A two-helix minibinder against a MobA-like NTP transferase domain-containing protein

The surface covered here, on the MobA-like NTP transferase domain-containing protein from Amedibacterium intestinale, is a greasy groove between helices, bordered by loops and rimmed with charged side chains. The binder is a 64-residue minibinder, two helices joined by a short loop. Every structure described is a computed model, and each verdict of better or worse comes from scoring the interfaces in such models, not from an experiment.

Target sequence: MVILAAGNSSRFPEHKLLYKINTTCMLEIALQKGKQLPVSKRYVVAQHEQVEKLALSYGYEIIHNKHPEKGISHSIVLAVNSCKEDDGILFMVADQPLLKETTLQNILEKADEKHIVCVGNHDNFQNPMLFPKRYYEELLQLQGDKGAKKIAYVHKENVICVPCEKDEVFDFDTKKELQQFMMEGLNKDKC

Starting binder sequence: SPTERWLQRAQQFLKVLEQMRDYAVREAREEGLSEEEVREIYEYYQEMIEMLEEFIRELEAELQ

Modelled complex:
């Protein structure tokens, strides 16, 4: 199991301190969820010492990304190279703090040697994503800002989507997501 | 029921916000921020928590 600590260290929002704190908090929530999973090994792909220290405190192994400028594909290649002897690799992103542990367990329960297992639907595959070992060579060929979901789209017929609530995959901007969540709740009874 | 489903989701969202608040306060103190700065961070999360608590109370009232 690999957490991709998505850092956009080249971008600074207006509230730099809150952005840093929010991303660190979301990573810690993701680490706690991953610690509960029945997996053989737990890794974090990291480019910052702060991320490494936090991941180590939860007993994760660290995959150092020394070249974040190479895009998301580089983190995936590093992760696959660390997991070559495993039967598959589960990718998680740190920016989904509402993701349920039961959703992650449902993905693991569907694991086999053939199917990619994720959340979302045929038009929008979403992380977390489980790739069996047969896809490792395709994952290793990713370049630039291409993520692992590209491989899922190439192999749509071999993708199983497990159920999840829409809010489980929110990539968290805390106030915006809260406002959207409450607005949807106010409309729950409309036909 | 739809109201019970939204209540469970809202309670989970609240739990996440409380975790983020507690982690943020701890991280700010470890970084050496002043108690005034720590309080500003706490109040940022508390504003959202209080909004969600009011929403939860509305859902609970619908179930009575």
């Amino acid at each position: 199991m690999v957490i991709l600590a998505a850092g956009n260290s080249s971008r600074f929002p207006e509230h730099k301190l809150l952005y840093k704190i929010n991303t660190t908090c979301m990573l810690e929530i993701a680490l706690q969820k991953g610690k509960q999973l029945p997996v053989s090994k737990r890794y974090v792909v990291a480019q910052h010492e702060q991320v490494e220290k936090l991941a180590l405190s939860y007993g994760y192994e660290i995959i150092h990304n020394k070249h974040p400028e190479k895009g998301i594909s580089h983190s995936i290649v590093l992760a696959v190279n660390s997991c070559k002897e495993d039967d598959g690799i589960l990718f998680m992103v740190a920016d989904q703090p509402l993701l349920k542990e039961t959703t992650l367990q449902n993905i693991l329960e569907k694991a086999d040697e053939k199917h990619i297992v994720c959340v979302g639907n045929h038009d929008n595959f979403q992380n977390p994503m489980l790739f069996p070992k047969r896809y490792y060579e395709e994952l290793l060929q990713l370049q630039g800002d291409k993520g692992a979901k590209k491989i899922a789209y190439v192999h749509k017929e071999n993708v199983i989507c497990v159920p999840c609530e829409k809010d489980e995959v929110f990539d968290f901007d805390t106030k915006k997501e809260l406002q959207q969540f409450m607005m949807e709740g106010l409309n729950k009874d409309k036909c | 029921s739809p109201t019970e489903r939204w209540l469970q989701r809202a309670q989970q969202f609240l739990k996440v916000l409380e975790q983020m608040r507690d982690y943020a306060v701890r991280e700010a103190r470890e970084e050496g921020l002043s108690e005034e700065e720590v309080r500003e961070i706490y109040e940022y999360y508390q504003e959202m928590i209080e909004m969600l608590e009011e929403f939860i109370r509305e859902l609970e009232a619908e179930l009575q």

In the starting model, the target's Leu98, Phe172, Leu178, Phe181 and Met182 formed the oily centre of the site. The binder's Phe13, Val16 and Met20 on helix 1, and Met48, Met51, Leu52 and Phe55 on helix 2, faced it. Around the edge, binder Arg5 and Arg9 paired with the target's Glu165 and Asp167, while binder Glu47 and Glu62 paired with Lys175 and Lys188. Towards the far end, binder Tyr23, Leu33, Tyr44 and Tyr45 met the target helices carrying Leu17, Leu18, Asn22, Cys25, Glu28 and Gln32.

The first step combined four substitutions on helix 1: Pro2 to Leu, Arg5 to His, Val16 to Ala and Glu27 to Leu. Pro2 had only grazed the target's Lys188 and Asp189. Arg5 formed a salt bridge with Glu165, Val16 lay against Pro97 and Leu98, and Glu27 hydrogen-bonded to Gln50. The variant came out behind in the prediction, so the starting design remained the running best. The model did not settle on a trustworthy placement, leaving no new contacts to read. Losing charge at 5 and bulk at 16 may have contributed, but the four effects cannot be separated.

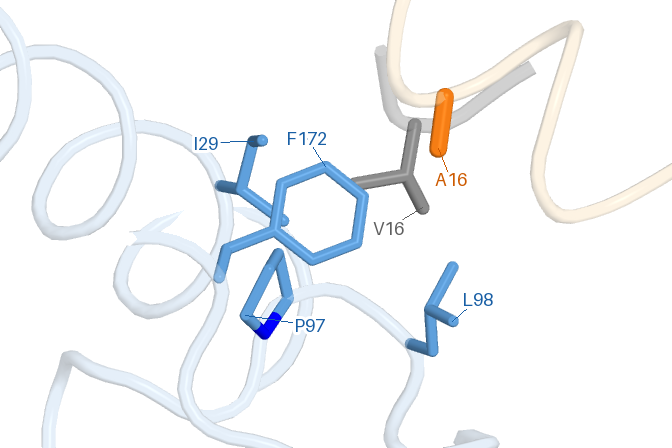
Val16 to Ala, with the old side chain gray, the new one orange and the target's Ile29, Pro97, Leu98 and Phe172 blue. Only one of the repeated predictions is pictured each time, with dashes for its possible hydrogen bonds; some don't hold up in repeat predictions, and the text doesn't count them.

The next step again included Val16 to Ala, now with Glu31 to Gln, Glu47 to Thr and Glu62 to Leu. Val16 had the same contacts with Pro97 and Leu98, and Glu31 sat loosely near Lys20 and Gln50. Glu47 and Glu62 held salt bridges to Lys175 and Lys188. Predicted affinity decreased, and the starting design was kept. Once more the binder could not be placed with confidence. The set removed three acidic side chains facing a partly basic rim, a plausible but unproven cause.

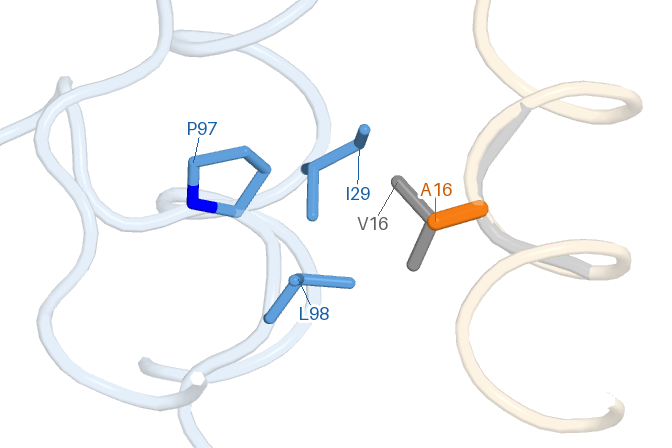
Val16 to Ala, laid onto the earlier design's pose, near the target's Ile29, Pro97 and Leu98.

Two substitutions followed, one on each helix: Tyr23 to Leu and Met51 to Glu. Tyr23 had rested on Cys25 and Glu28 and hydrogen-bonded to Gln32; Met51 had touched Leu178 and Met182. The pair came out ahead in the prediction and became the running best. Leu23 kept Cys25 and Glu28 and added Ile29, while Glu51 made only light contact with its old neighbours. Binder Gln19 and Met20 also reached Ile29. An aliphatic side chain probably suits this greasy spot, though the model cannot say which substitution brought the gain.

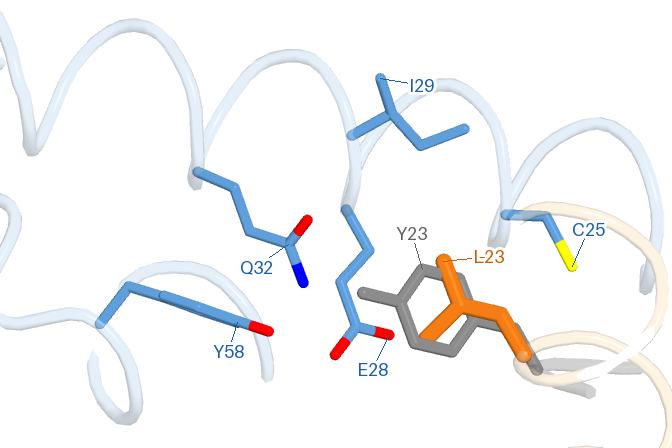
Tyr23 to Leu, with the target's Cys25, Glu28, Ile29, Gln32 and Tyr58.

One residue changed in the following step, Glu27 to His on helix 1. In the running best, Glu27 lay against Thr24 and close to Glu28, a target residue of the same charge. With this substitution alone, predicted affinity increased, and His27 was carried forward. The histidine stayed against Thr24 and hydrogen-bonded to Glu28. Relief of the repulsion between two acidic groups is the likely reason.

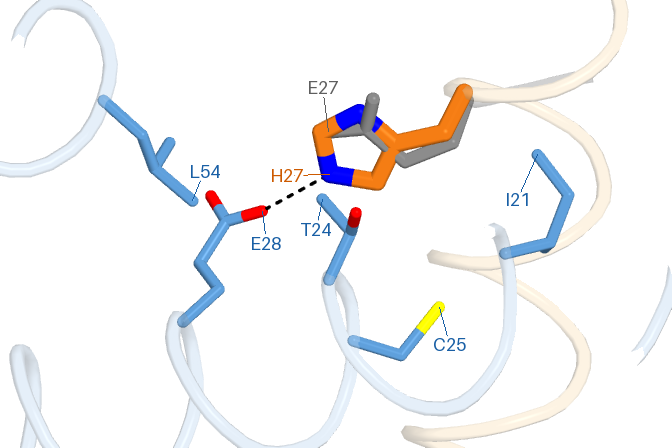
Glu27 to His, with the target's Ile21, Thr24, Cys25, Glu28 and Leu54.

Larger side chains came next in the oily centre: Val16 to Ile and Leu52 to Trp. Val16 still lay against Pro97 and Leu98, and Leu52, on helix 2, against Leu178 and Met182. This variant fell behind the running best, which was left unchanged. Trp52 spread over Lys175, Leu178, Gln179 and Met182, but Ile16 made only faint contact, and the whole binder shifted. Trp6 lost Glu184 and Lys188, and Arg9 moved off Phe181 towards Lys100, a like charge. The added bulk probably forced the shift, although the two substitutions were not tested apart.

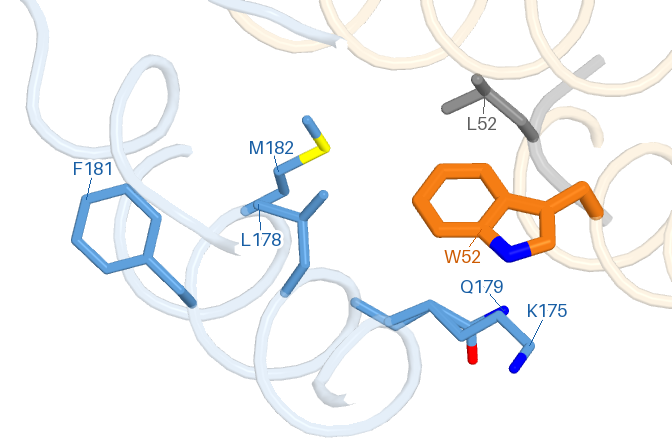
Leu52 to Trp, with the target's Lys175, Leu178, Gln179, Phe181 and Met182.

Then both neighbouring tyrosines of helix 2 lost their hydroxyls: Tyr44 to Phe and Tyr45 to Phe. Tyr44 had rested on Leu18 and Lys175, and Tyr45 had hydrogen-bonded to Asn22. The prediction placed the double variant below the running best, and neither phenylalanine was kept. Phe44 held on to Lys175 but not Leu18, and Phe45 merely brushed Asn22. Without its hydroxyl, residue 45 could no longer make that hydrogen bond, which may explain part of the loss.

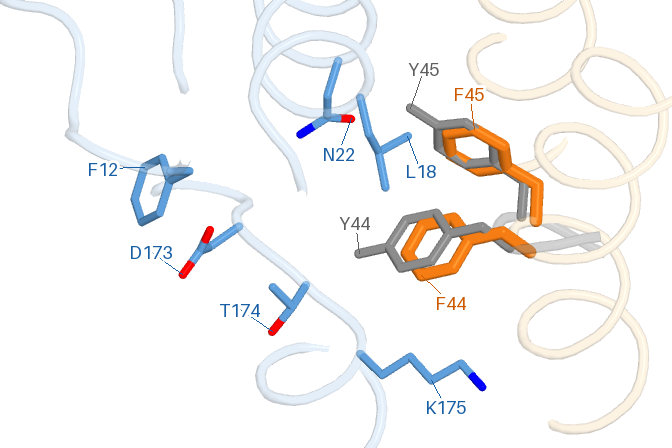
Tyr44 to Phe and Tyr45 to Phe, with the target's Phe12, Leu18, Asn22, Asp173, Thr174 and Lys175.

At the acidic edge, Arg9 to Tyr was paired with Glu37 to Asp. Arg9 bridged Glu165 and Asp167 and lay along Phe181; Glu37, near the start of helix 2, touched Leu17. Predicted affinity decreased, so Arg9 and Glu37 stayed. Tyr9 found plenty to touch, including Lys166 and Phe181, and hydrogen-bonded to Glu165, while the shorter Asp37 had no steady partner. A tyrosine carries no positive charge to answer two acids, a probable cost, though the aspartate may have added its own.

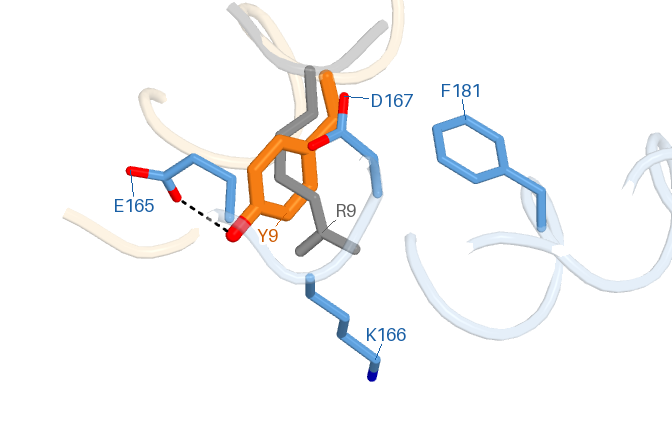
Arg9 to Tyr, with the target's Glu165, Lys166, Asp167 and Phe181.

Val16 to Asn was then tried together with Tyr44 to Phe. The valine was against Pro97 and Leu98, and the tyrosine against Leu18 and Lys175. The result was a large drop in predicted affinity, and the running best stood. Asn16 kept Leu98 but lost Pro97, whereas Phe44 retained both of its neighbours. A polar amide in a greasy pocket is the more visible fault, but the contacts look too similar to account for so large a fall.

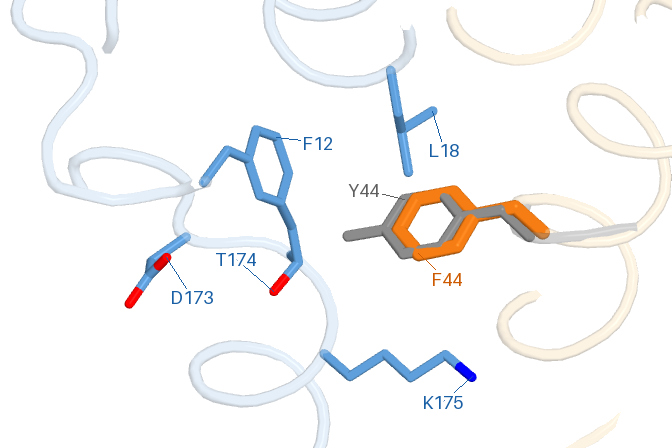
Tyr44 to Phe, with the target's Phe12, Leu18, Asp173, Thr174 and Lys175.

A single substitution near the start of helix 1 followed, Pro2 to Ala. Pro2 lay against Lys188 at the rim. The prediction hardly moved, and proline was retained. Ala2 only skimmed Lys188, which suggests that this peripheral contact contributes little.

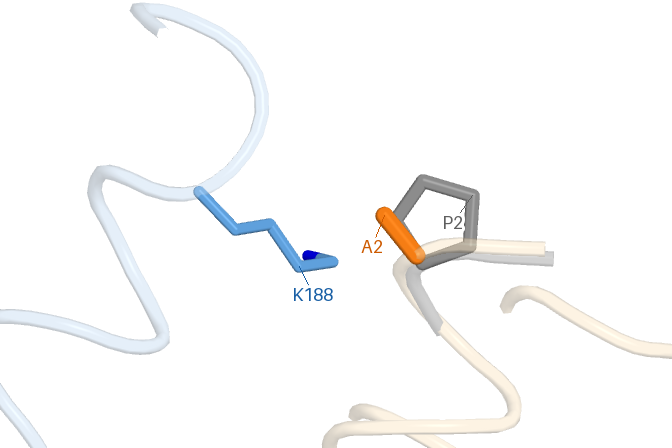
Pro2 to Ala, with the target's Lys188.

Ile41 to Phe, also tested alone, enlarged a helix 2 side chain that touched Ile21. This too was level with the running best, and isoleucine stayed. Phe41 reached Leu17 and Leu18 as well as Ile21, yet the extra contact brought no predicted gain. The contacts do not explain why.

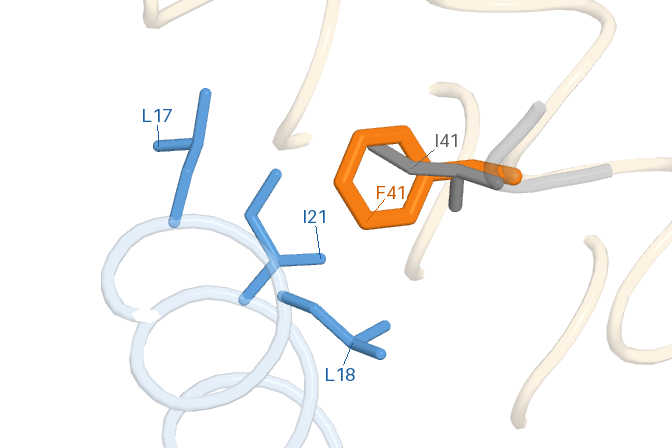
Ile41 to Phe, with the target's Leu17, Leu18 and Ile21.

Four substitutions were next made together: Pro2 to Ile, Ile41 to Arg, Tyr44 to Phe and Leu52 to Glu. The original residues touched Lys188, Ile21, Leu18 with Lys175, and Leu178 with Met182, in that order. The variant came out far behind, and nothing was carried forward. The model gave no placement reliable enough to describe. Charged groups at 41 and 52, both facing oily target residues, are the likeliest trouble, but the step does not isolate them.

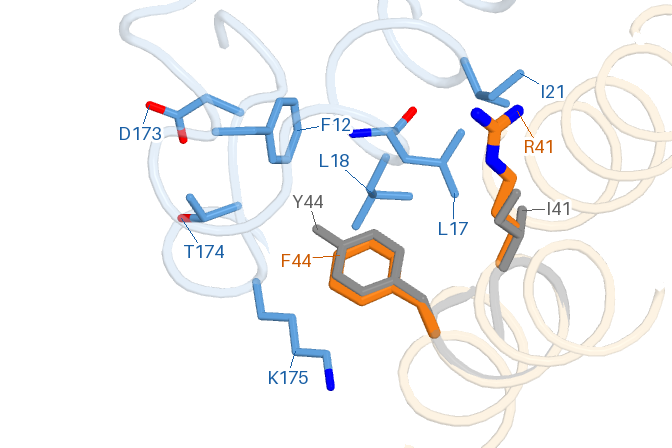
Tyr44 to Phe and Ile41 to Arg, laid onto the earlier design's pose, with the target's Phe12, Leu17, Leu18, Ile21, Asp173, Thr174 and Lys175.

Two substitutions altered charge: Met20 to Glu in the middle of helix 1, and Glu62 to Lys near the end of helix 2. Met20 lay against Ile29 and Phe172, and Glu62 bridged to Lys188. Predicted affinity fell sharply, leaving the running best in place. Glu20 stayed by Phe172 and hydrogen-bonded to Thr174 but lost Ile29; Lys62 turned to Asp189 instead. Elsewhere, Glu47 let go of Lys175. Placing a charge among oily side chains probably cost more than the new polar contacts returned, though the reversal at 62 may share the blame.

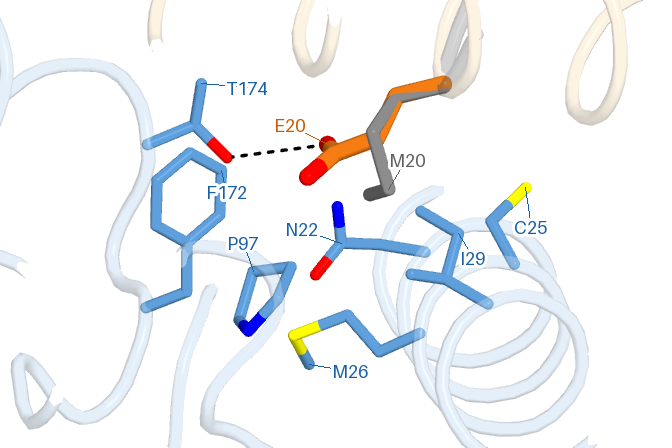
Met20 to Glu, with the target's Asn22, Cys25, Met26, Ile29, Pro97, Phe172 and Thr174.

The following step changed two residues that had no steady contact with the target: Gln12 to Arg on helix 1 and Glu36 to Gly at the start of helix 2. Together they came out ahead in the prediction, and both entered the running best. Arg12 hydrogen-bonded to the backbone of Leu98 and Leu99 and lay along Lys100, despite having the like-charged Lys33 nearby. Gly36 still touched nothing. The new contacts point towards the longer, polar arginine as the source of the gain, but glycine's share was never tested separately.

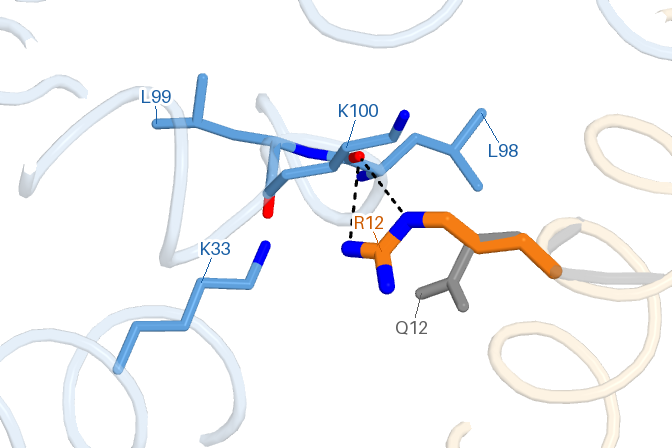
Gln12 to Arg, with the target's Lys33, Leu98, Leu99 and Lys100.

Gln8 to Arg, one helical turn earlier, was tested on its own. Gln8 had no steady target contact. Predicted affinity was essentially unchanged, and glutamine was kept. Arg8 found no partner either, so its added charge had nothing close by to act on.

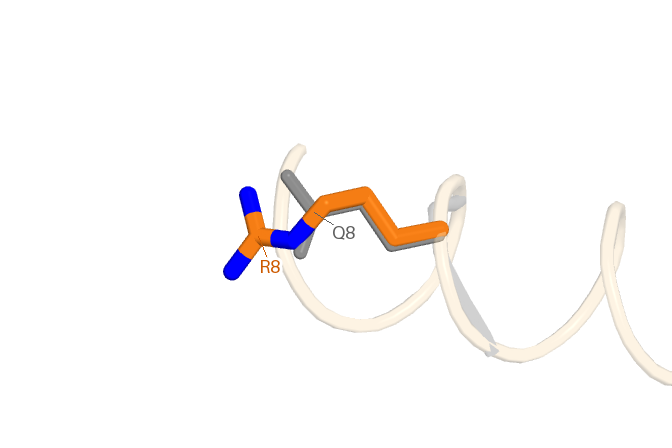
Gln8 to Arg, with no target residue close enough to be drawn.

Phe13 to Leu then probed the centre of helix 1. Phe13 was enclosed by Leu98, Phe172, Leu178 and Phe181. This lone substitution fell behind the running best, and phenylalanine stayed. Leu13 kept three neighbours but lost Leu178. The smaller side chain, lacking an aromatic ring, probably fills the pocket less well.

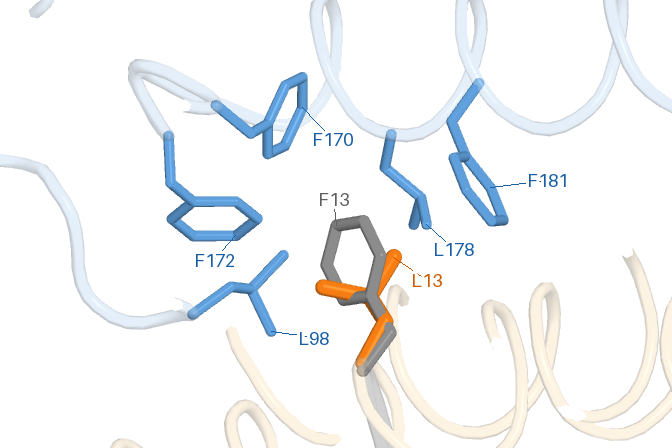
Phe13 to Leu, with the target's Leu98, Phe170, Phe172, Leu178 and Phe181.

Four substitutions came together next: Arg5 to Asn, Ala24 to Gly, Glu47 to Ser and Leu52 to Ile. Arg5 and Glu47 held salt bridges to Glu165 and Lys175, Ala24 sat lightly by Ile21 and Cys25, and Leu52 touched Leu178 and Met182. The set came out ahead in the prediction and was carried forward. Asn5 and Ser47 replaced the salt bridges with hydrogen bonds to the same partners, Gly24 changed little, and Ile52 added Phe181. Binder Phe13 also gained Phe170, and Met20 gained Cys25. Fuller oily contact may have helped, but no single substitution can claim the gain.

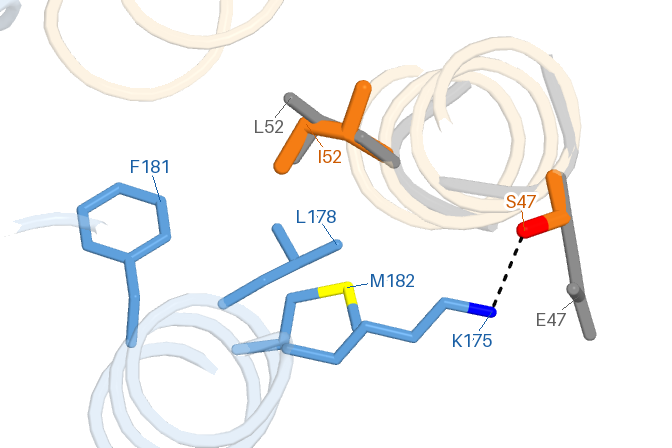
Leu52 to Ile and Glu47 to Ser, with the target's Lys175, Leu178, Phe181 and Met182.

Ala10 to Leu and Met20 to Arg were then tried on helix 1. Ala10 lay against Phe181, and Met20 against Cys25, Met26, Ile29 and Phe172. Predicted affinity dropped by a large margin, and both original residues remained. Leu10 only grazed Met182. Arg20 bridged to Asp171 and hydrogen-bonded to Asn22 but lost Cys25 and Phe172, while Asn5 lost Glu165 and Trp6 lost Glu184 and Lys188. A charge in the oily centre is again a likely cause, with the bulkier residue 10 possibly adding to it.

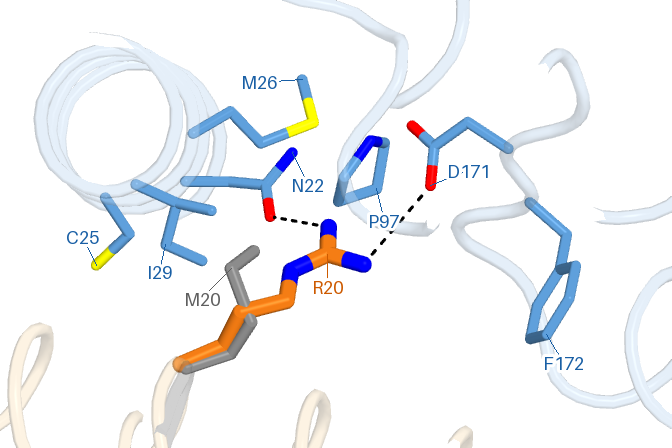
Met20 to Arg, with the target's Asn22, Cys25, Met26, Ile29, Pro97, Asp171 and Phe172.

The overall best was therefore the design holding Asn5, Arg12, Leu23, Gly24, His27, Gly36, Ser47, Glu51 and Ile52, predicted to bind far better than the starting design.

Final binder sequence: SPTENWLQRAQRFLKVLEQMRDLGVRHAREEGLSEGEVREIYEYYQSMIEEIEEFIRELEAELQ

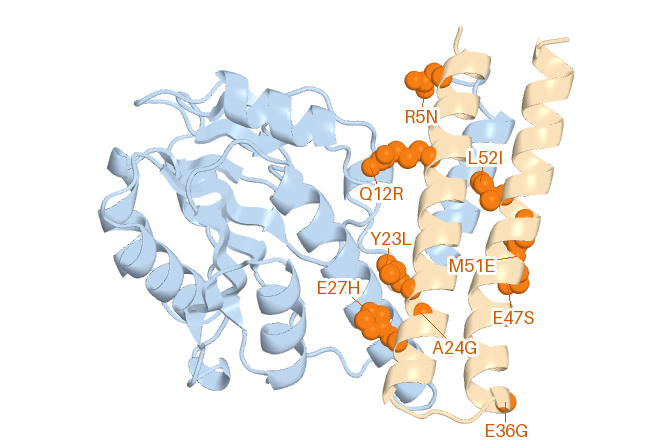
The whole final complex, with the target pale blue, the binder pale orange and the side chains that differ from the start shown as orange spheres.

What the predictions favor for this target is a firm oily core with polar partners around it. On helix 1, position 13 wants an aromatic ring: leucine alone was worse. Position 20 is best left as methionine, since both charged replacements came with large losses, though always beside another substitution. Position 16 favors valine; alanine, isoleucine and asparagine all appeared only in losing combinations. On helix 2, position 52 calls for a mid-sized aliphatic side chain. Isoleucine arrived in a winning set, while tryptophan and glutamate arrived in losing ones.

Around that core, position 27 favors histidine beside the target's Glu28, the best-isolated gain of all. Position 12 appears to reward an arginine that can reach the backbone of Leu98 and Leu99. Arginine at 9 suits Glu165 and Asp167, and tyrosines at 44 and 45 are the safer choice, although those alternatives were tested only in company. Salt bridges at 5 and 47 seem replaceable by hydrogen bonds, since asparagine and serine came in with a gain. Positions 2, 8 and 41 tolerated the single substitutions tried there, so they offer little to win. The main things to avoid are charge in the core, bulk that shifts the binder, and like charges set against the target's own.